# Notes on Designing an Antibody Fv Against a DUF433 Domain-Containing Protein

The target is a DUF433 domain-containing protein from Bacteria.

Target sequence: MTLSTTIYPYITANKTILGGVPIIEGTRISVRAIAGYYQMGMSVDEILAILSHLRPSQVLSALAYYFDHQQKIDQDLANASDAEFWKSQVLIYP

Starting design, VH and VL: VH: QVQLVQSGAEVKKPGASVKVSCKASGYNFLLYAIHWVRQAPGQGLEWMGETLLLDGATTYNEKFKGKATMTRDTSTSTAYMELSSLRSEDTAVYYCTIAIELKPLETYWGQGTLVTVSS VL: DIVMTQTPLSLSVTPGQPASISCRSSQSLYQGYGYTSLEWYLQKPGQSPKLLIYKVSNRASGVPDRFSGSGSGTGFTLKISRVEAEDVGVYYCFQDGHPSATFGGGTKLEIK

The two are predicted to dock like this:
């Protein structure tokens, strides 16, 4: 069995997908990607518009995971992203 | 108007490497993964992998792990696929493609890059 | 990996007649939450592939209504109600599941 997701429904990790980062179960969509879209200032509805195979509950669970692991995931985004580009795209979403 | 423009055809000897580029235009499409697809002469389509331009996250078809390396440069909106240790069976047209949900789903394909490996 | 098997490998159709192409997956393509990532592409001679159908049955932009898709689970069908000369090419089904995506082997459609 994959990692238990009782606290964060729909969130799992699989070593064969993106090296085992947290993903939305049944997809290749990582929590990190959802966090990145959120940091760009996208609402849940806007994220769902570009990832139309997802449901609101999946996106919200990914964001819940992100907020509980914010320092780690922010670092992962910074390490993986072009720092100059990322700075120009970041909007802080209240 | 999204466009994917690929680098030109390449002729290589076995053992060499090649780097194919795919420049996206139509601005701000870092939200979606760019996929790489190959088609050997007279053969069907084969999915090679994908890269999300946002963070460079890449998923490879297991068949191409170690053979292909997919990267991107966000400042130029360009995805890259490098093939190493080329063999004659790597001769193919290589496509980049992106799918964008605009209701309906829209797909955009590069024009294809022919890589020929011959001794 | 999910193997996508298309039948027939080729077909020759008189213009105006219907055509049907099957695609079978080695395991269910249902990915939960009502989603099935099954697409159909047409590659005309000398061209890049073009999307015809996505999510099993939705026509892509500009695709005539004579094209329709159906199916669920492991079996999927593309139908062309009245084949036209412009429909010549190779048809591929495609699944975009994890850990990787796969194309079917292709079905060549010719006009007789």
């Amino acid at each position: 069995m994959t990692l238990s997701t009782t606290i964060y429904p729909y969130i799992t990790a699989n070593k064969t997908i993106l090296g085992g980062v947290p993903i939305i179960e049944g997809t290749r969509i990582s929590v990190r990607a959802i966090a990145g879209y959120y940091q760009m200032g996208m609402s849940v509805d806007e994220i769902l518009a570009i990832l139309s195979h997802l449901r609101p509950s999946q996106v919200l669970s990914a964001l819940a995971y992100y907020f509980d692991h914010q320092q780690k995931i922010d670092q992962d985004l910074a390490n993986a992203s072009d720092a100059e580009f990322w700075k120009s795209q970041v909007l802080i979403y209240p | 108007q999204v466009q994917l423009v690929q680098s030109g055809a390449e002729v290589k000897k076995p053992g060499a490497s090649v780097k194919v580029s795919c420049k996206a235009s139509g601005y701000n499409f870092l939200l979606y993964a760019i996929h790489w697809v190959r088609q050997a002469p007279g053969q069907g389509l084969e999915w090679m992998g994908e890269t999300l331009l946002l963070d460079g996250a890449t998923t490879y078809n297991e068949k191409f792990k170690g053979k292909a390396t997919m990267t991107r440069d966000t400042s130029t909106s360009t995805a890259y696929m490098e093939l190493s240790s080329l063999r004659s069976e790597d001769t193919a047209v290589y496509y980049c493609t992106i799918a964008i949900e605009l209701k309906p789903l829209e797909t955009y394909w590069g024009q294809g890059t022919l890589v020929t490996v011959s001794s | 990996d999910i193997v996508m098997t298309q039948t027939p490998l080729s077909l020759s159709v008189t213009p105006g007649q219907p055509a049907s192409i099957s695609c079978r997956s080695s395991q269910s393509l249902y990915q939960g939450y009502g989603y099935t990532s099954l697409e159909w592409y047409l590659q005309k001679p000398g061209q890049s592939p073009k999307l015809l159908i996505y999510k099993v049955s939705n026509r892509a932009s500009g695709v005539p209504d004579r094209f329709s898709g159906s199916g669920s689970g492991t079996g999927f069908t593309l139908k062309i109600s009245r084949v036209e000369a412009e429909d010549v090419g190779v048809y591929y089904c495609f699944q975009d599941g994890h850990p990787s995506a796969t194309f079917g082997g292709g079905t060549k459609l010719e006009i007789k």

Nobody has measured binding here: every structure and every effect described below was computed by a structure prediction model.

## 1. VH T59->W

The first swap, VH T59->W, is predicted to make the binder hold the target more tightly, by a plain margin. Position 59 is in CDR-H2 (residues are counted straight along each chain). In the starting design, T59 touches only the target's R28. The new W59 reaches across the target loops to I17, L18 and I23 as well, and its side chain hydrogen-bonds to the backbone of R28. VH D55 also gains a hydrogen bond to S30 and contact with R32, while VH T74 loses its hydrogen bond to D82. A likely reason for the gain is size: a large aromatic side chain covers nonpolar residues that threonine is too small to reach. This mutant becomes the reference.

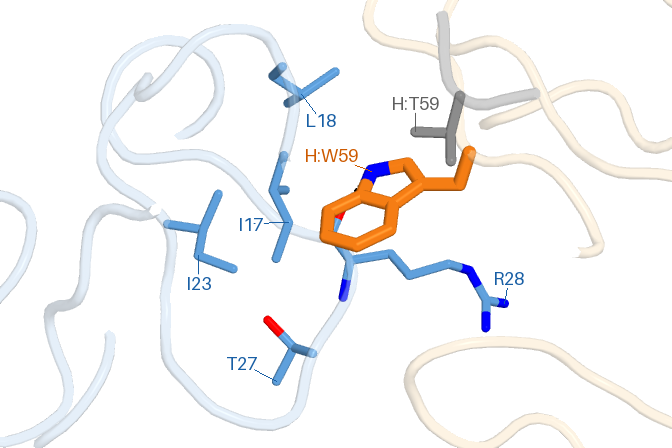
VH T59->W, with the old side chain in gray, the new one in orange and target residues I17, L18, I23, T27 and R28 in blue. Each close-up shows one of several predicted models, with close polar atoms joined by dashes; the description keeps to bonds found in a majority of the models.

## 2. VH L54->Y

Swapping VH L54->Y gives far weaker predicted binding, so the reference stays as it was. L54 is also in CDR-H2, where its side chain rests against A33, Y37 and W86 of the target and its backbone hydrogen-bonds to S81. In the mutant, Y54 sits against G36, M40 and L77 instead, and the backbone bond to S81 is gone. Tyrosine is bulkier than leucine and carries a polar hydroxyl, which probably suits this nonpolar helical surface less well.

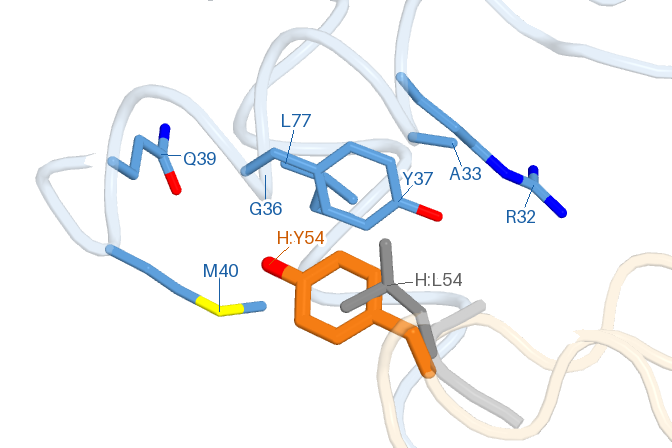
VH L54->Y, shown with target residues R32, A33, G36, Y37, Q39, M40 and L77.

## 3. VH L31->R

With VH L31->R, the mutant is predicted to bind more weakly, and the reference is kept. L31, in CDR-H1, touches Y37 and I50 of the target and makes a backbone hydrogen bond to Y37. R31 keeps all of that and adds contact with M42, so the contact list alone does not explain the loss. One plausible reading is that a positive charge is poorly placed among such largely nonpolar neighbors.

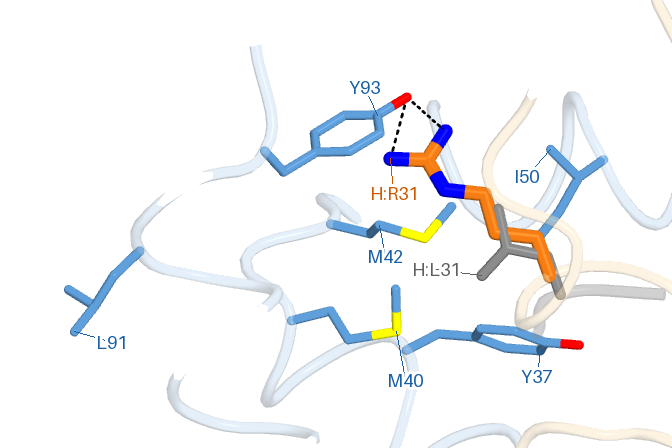
VH L31->R, shown with target residues Y37, M40, M42, I50, L91 and Y93.

## 4. VH N28->G

Predicted binding is far weaker after VH N28->G, and the reference does not change. This is a surprising result, because N28, in CDR-H1, has no lasting contact with the target to lose. G28 just grazes I92. Elsewhere, VH L30 picks up contact with Q89, while VH W59 loses its side-chain hydrogen bond to the backbone of R28. That lost bond may contribute, but the contacts do not account for so large a drop.

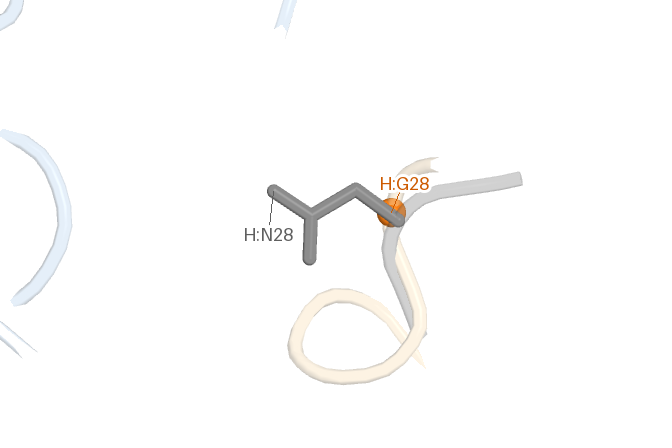
VH N28->G, with the old binder laid onto the new pose; no target residue is close enough to be drawn.

## 5. VL H98->Y

Here the swap is in the light chain, VL H98->Y, and predicted binding is plainly stronger. H98, in CDR-L3, touches G26 and T27 in a target loop. Y98 keeps both and adds I23, and the neighboring VL P99 gains a backbone hydrogen bond to R28. The larger aromatic ring of tyrosine probably covers more of this loop than histidine does. The mutant becomes the new reference, now carrying VH W59 and VL Y98.

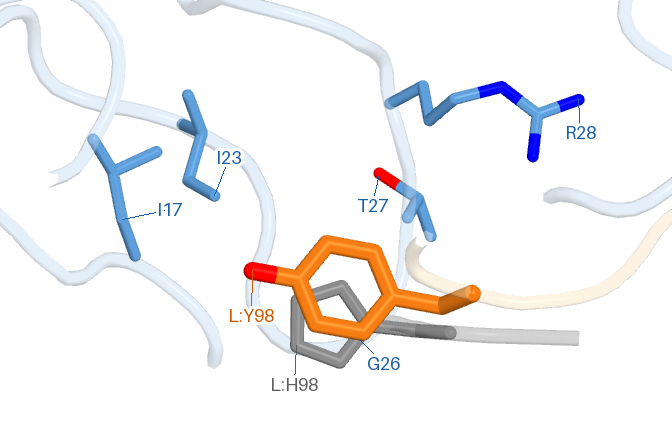
VL H98->Y, shown with target residues I17, I23, G26, T27 and R28.

## 6. VL Y33->L with VL D96->E

Two light-chain swaps are made together, VL Y33->L and VL D96->E, and the double mutant is predicted to bind more weakly. The reference stands. In CDR-L1, position 33 touches the target's R55 both before and after. In CDR-L3, position 96 keeps its salt bridge with R28, since glutamate has the same negative charge as aspartate. The listed contacts therefore do not explain the loss, and nothing here shows which swap is responsible.

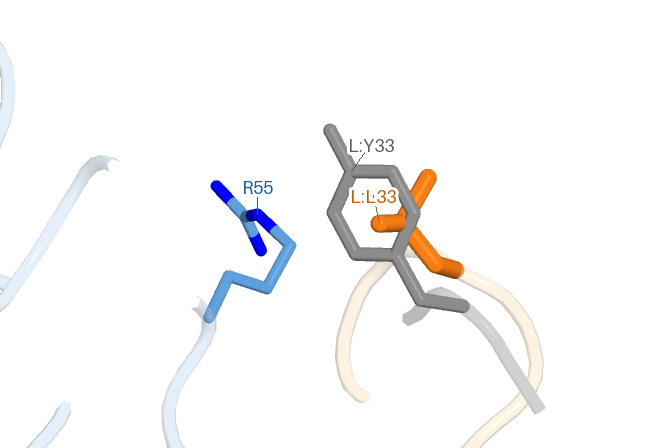
VL Y33->L, shown with target residue R55.

## 7. VL G97->N

VL G97->N leaves predicted binding about level, so the reference is retained. G97 is in CDR-L3, and its link to the target is a hydrogen bond from its own backbone to R28. N97 makes the same bond. The likely explanation is simple: the interaction does not depend on the side chain, and the new polar side chain adds no contact of its own.

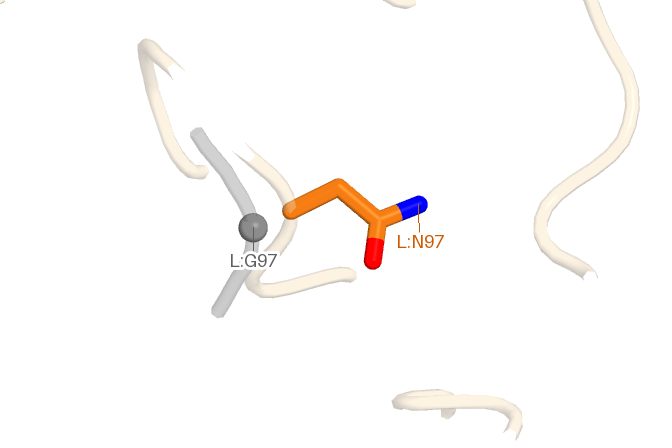
VL G97->N; no target residue is close enough to be drawn.

## 8. VH L54->G with VL Y33->K

Combining VH L54->G with VL Y33->K makes predicted binding far weaker, and the reference remains in place. At VH 54, the leucine's contacts with A33, G36 and Y37 vanish, and G54 has no lasting contact in their place. At VL 33, lysine still touches R55, and the VL P99 backbone hydrogen bond to R28 is lost. Both swaps could plausibly hurt, one by removing a nonpolar side chain and the other by setting a positive charge beside the positive R55, but this pair cannot divide the blame.

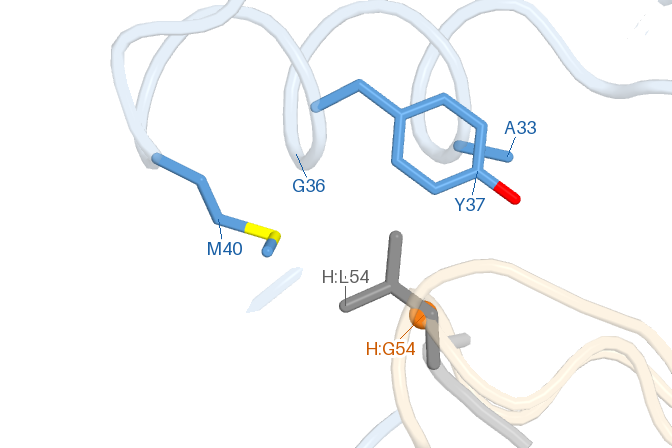
VH L54->G, shown with target residues A33, G36, Y37 and M40.

## 9. VH T58->I

For VH T58->I, the model predicts essentially no change, and the reference carries on. This CDR-H2 position just grazes L18, whether it holds threonine or isoleucine. The surroundings do shift: VH W47 gains contact with R28 and VH D55 with A33, while VH L31 loses I50 and D55 loses its salt bridge with R32. These gains and losses may offset one another. Position 58 lies next to the valuable W59, yet it has little surface of its own to work with.

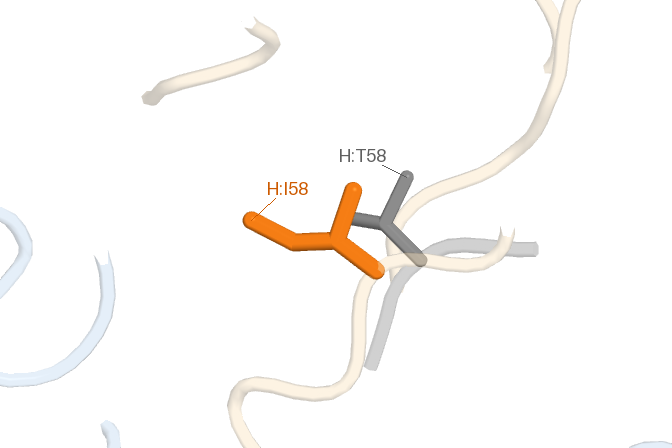
VH T58->I; no target residue is close enough to be drawn.

## 10. VH L31->N with VH D55->Y

The pair VH L31->N and VH D55->Y is predicted to bind far more weakly, so the reference is unchanged. In the reference, L31 touches Y37 and I50 and makes its backbone hydrogen bond to Y37. D55 touches R32, forms a salt bridge and a backbone hydrogen bond with it, and hydrogen-bonds to S30. The model cannot place the mutant reliably, so there are no new contacts to read. Neutral tyrosine cannot replace aspartate's salt bridge, which may matter, but the share of each swap is unknown.

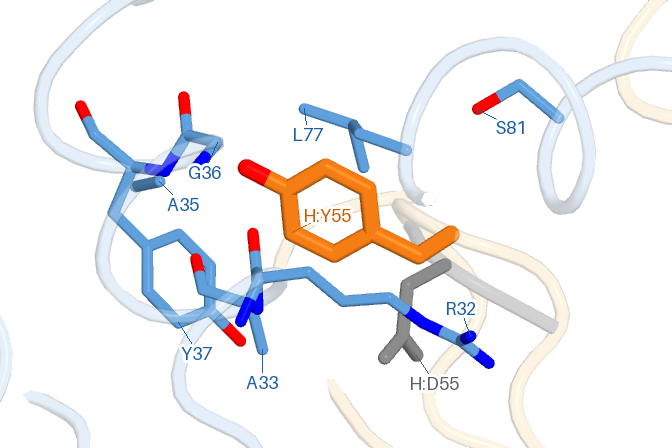
VH D55->Y, with the mutant laid onto the earlier design's pose and target residues R32, A33, A35, G36, Y37, L77 and S81 drawn.

## 11. VL G97->D

VL G97->D makes no real difference to predicted binding, and the reference is kept. As with asparagine at this position, the backbone hydrogen bond to R28 survives. Aspartate also brings a negative charge into the neighborhood of a positive residue, but no new salt bridge appears. That probably explains why the charge earns nothing.

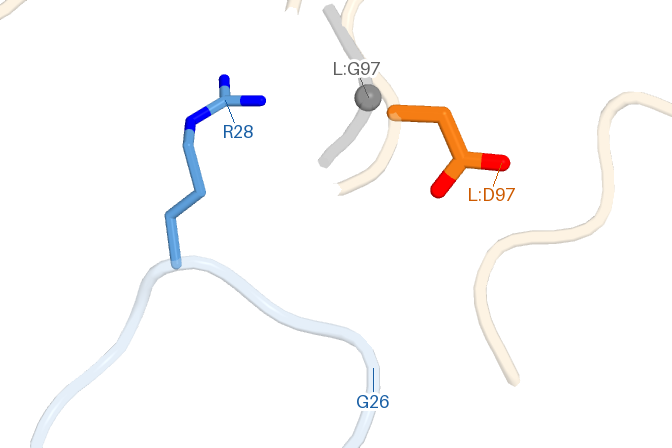
VL G97->D, shown with target residues G26 and R28.

## 12. VH L54->E

Swapping VH L54->E alone produces a far weaker predicted binder, and the reference holds. L54 rests on A33, G36 and Y37. With glutamate there, the model no longer settles on a trustworthy pose, so the mutant's contacts cannot be described. A negative charge facing this mostly nonpolar patch is a likely cause.

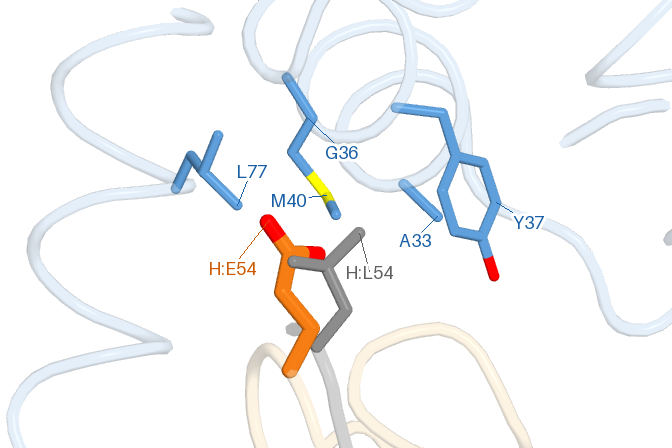
VH L54->E, with the mutant laid onto the earlier design's pose and target residues A33, G36, Y37, M40 and L77 drawn.

## 13. VL D96->Y

VL D96->Y is predicted to weaken binding, and the reference stays. D96 forms a salt bridge with R28. Y96 still touches R28 and hydrogen-bonds to it, so contact is not lost but changed in kind. The inference is that a neutral partner, even an aromatic one, serves this arginine less well than a negative charge.

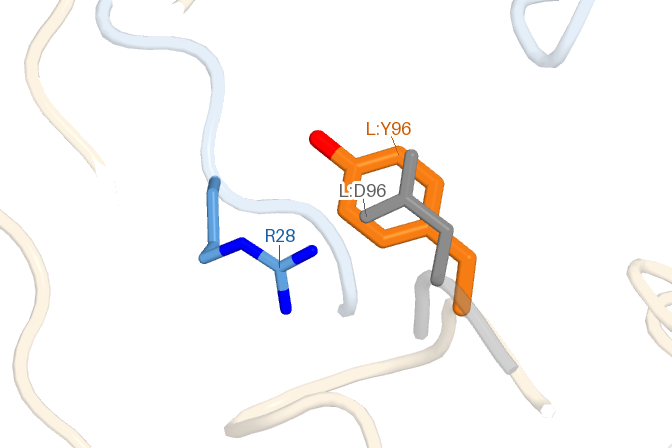
VL D96->Y, shown with target residue R28.

## 14. VL G97->P

With VL G97->P, predicted binding is weaker, and the reference is not replaced. P97 keeps the backbone hydrogen bond to R28, just as N97 and D97 do. The difference lies two residues along, where VL P99 loses its own backbone hydrogen bond to R28. That loss may be why proline fares worse here than asparagine or aspartate.

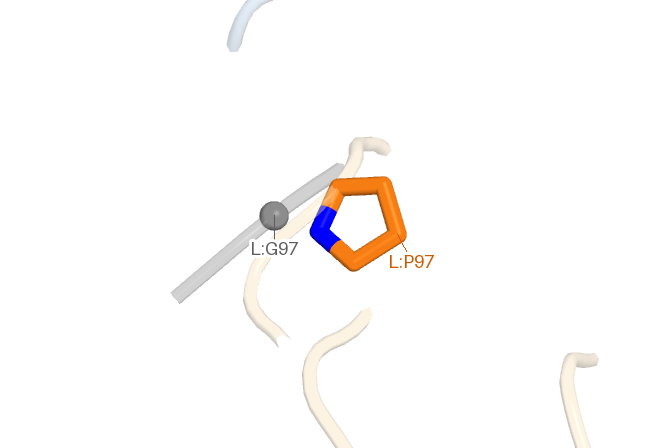
VL G97->P; no target residue is close enough to be drawn.

## 15. VH L53->P with VH L54->I

Made together, VH L53->P and VH L54->I give plainly stronger predicted binding. Position 53 has no lasting contact with the target before or after. At position 54, isoleucine keeps A33, G36 and Y37 and adds F85. VH L30 also gains a backbone hydrogen bond to Y37, and VH D55 gains contact with A33. The extra nonpolar contact at 54 is a reasonable explanation, though proline's contribution is not isolated. This mutant is the new reference, with VH P53, I54 and W59 and VL Y98.

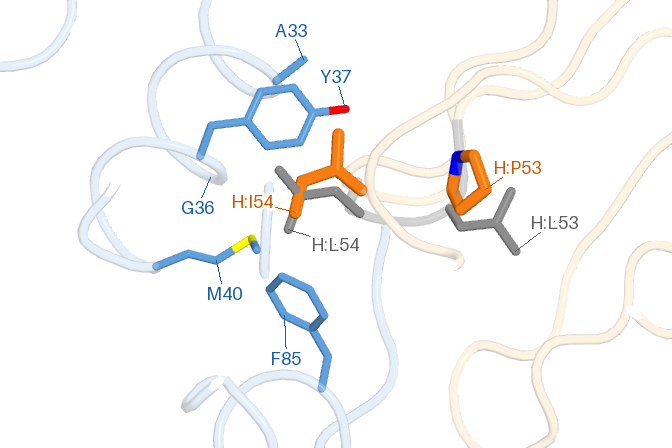
VH L53->P and L54->I, shown with target residues A33, G36, Y37, M40 and F85.

## 16. VH L52->D with VH I54->L

VH L52->D combined with VH I54->L is predicted to bind far more weakly, leaving the reference as it is. L52 grazes I29, A33 and Y37; D52 grazes only the last two. L54 keeps A33, G36 and Y37 but gives up F85. VH L30 loses its backbone hydrogen bond to Y37, and VH D55 loses both its backbone hydrogen bond to R32 and its contact with A33. VL Y33 gains a hydrogen bond to R55. A negative charge at 52, close to nonpolar residues, is a plausible culprit, but the two swaps are not separated.

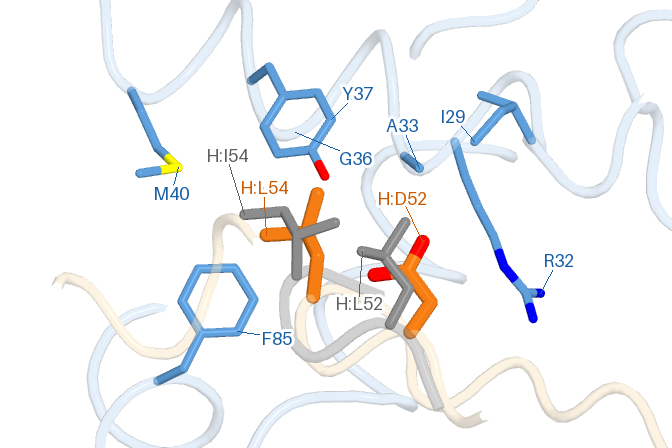
VH L52->D and I54->L, shown with target residues I29, R32, A33, G36, Y37, M40 and F85.

## 17. VH I54->G

VH I54->G, tested by itself, weakens predicted binding, and the reference remains. The contacts with A33, G36, Y37 and F85 all go, and G54 merely grazes L77. VH L31 trades M42 for M40, VH L30 loses its backbone hydrogen bond to Y37, and VH D55 loses its salt bridge with R32. Glycine has no side chain with which to cover the nonpolar patch, which is probably the main cost.

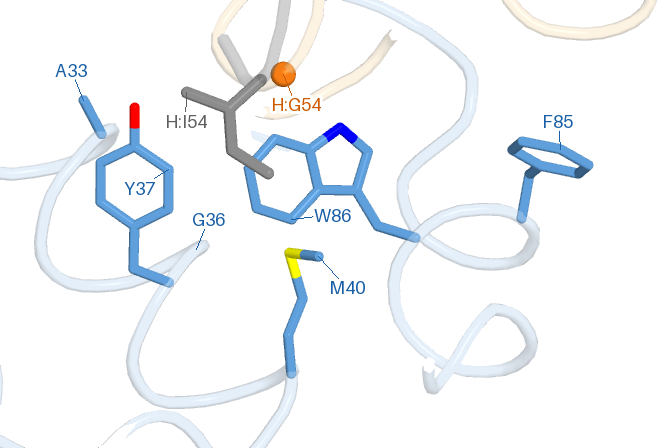
VH I54->G, shown with target residues A33, G36, Y37, M40, F85 and W86.

## The best design

The best design is the reference set by the VH L53->P and L54->I pair. It differs from the start by VH L53->P, L54->I and T59->W and by VL H98->Y, and its predicted binding is far stronger than the starting design's.

Best design, VH and VL: VH: QVQLVQSGAEVKKPGASVKVSCKASGYNFLLYAIHWVRQAPGQGLEWMGETLPIDGATWYNEKFKGKATMTRDTSTSTAYMELSSLRSEDTAVYYCTIAIELKPLETYWGQGTLVTVSS VL: DIVMTQTPLSLSVTPGQPASISCRSSQSLYQGYGYTSLEWYLQKPGQSPKLLIYKVSNRASGVPDRFSGSGSGTGFTLKISRVEAEDVGVYYCFQDGYPSATFGGGTKLEIK

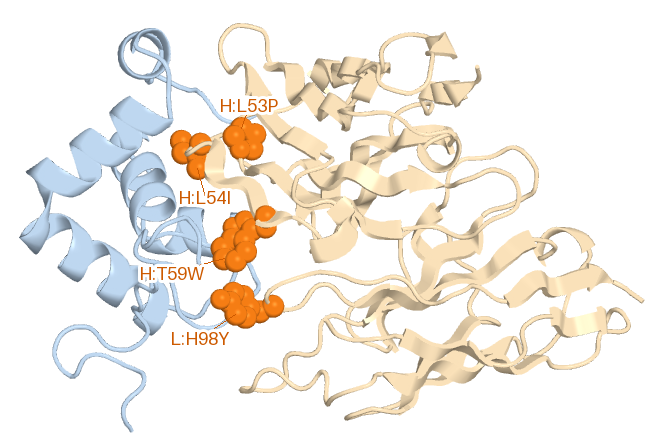
The whole complex of the best design, with the target in pale blue, the binder in pale orange and the side chains that differ from the start as orange spheres.

## What this target wants from a binder

The predictions favor nonpolar side chains against the helical patch of A33, G36, Y37 and F85. VH 54 is the key position: isoleucine or leucine suits it, with isoleucine in the best design, while tyrosine, glutamate and glycine are all best avoided. VH 31 also favors leucine. Arginine there is predicted to be worse, and asparagine was seen only in a failing pair.

Around the loop residues I17, I23, G26, T27 and R28, they favor large aromatics: tryptophan at VH 59 and tyrosine at VL 98. R28 itself calls for a negative charge at VL 96, where aspartate outperforms tyrosine; glutamate remains unresolved because it came with another swap. VL 97 works through its backbone and tolerates asparagine or aspartate, but not proline.

Some advice is more tentative. Aspartate at VH 55 pairs with R32 and is worth keeping, although its replacement was never tested alone. The same caution covers a charge at VH 52 and replacements for tyrosine at VL 33. VH N28 is also best left alone, for reasons the contacts do not reveal.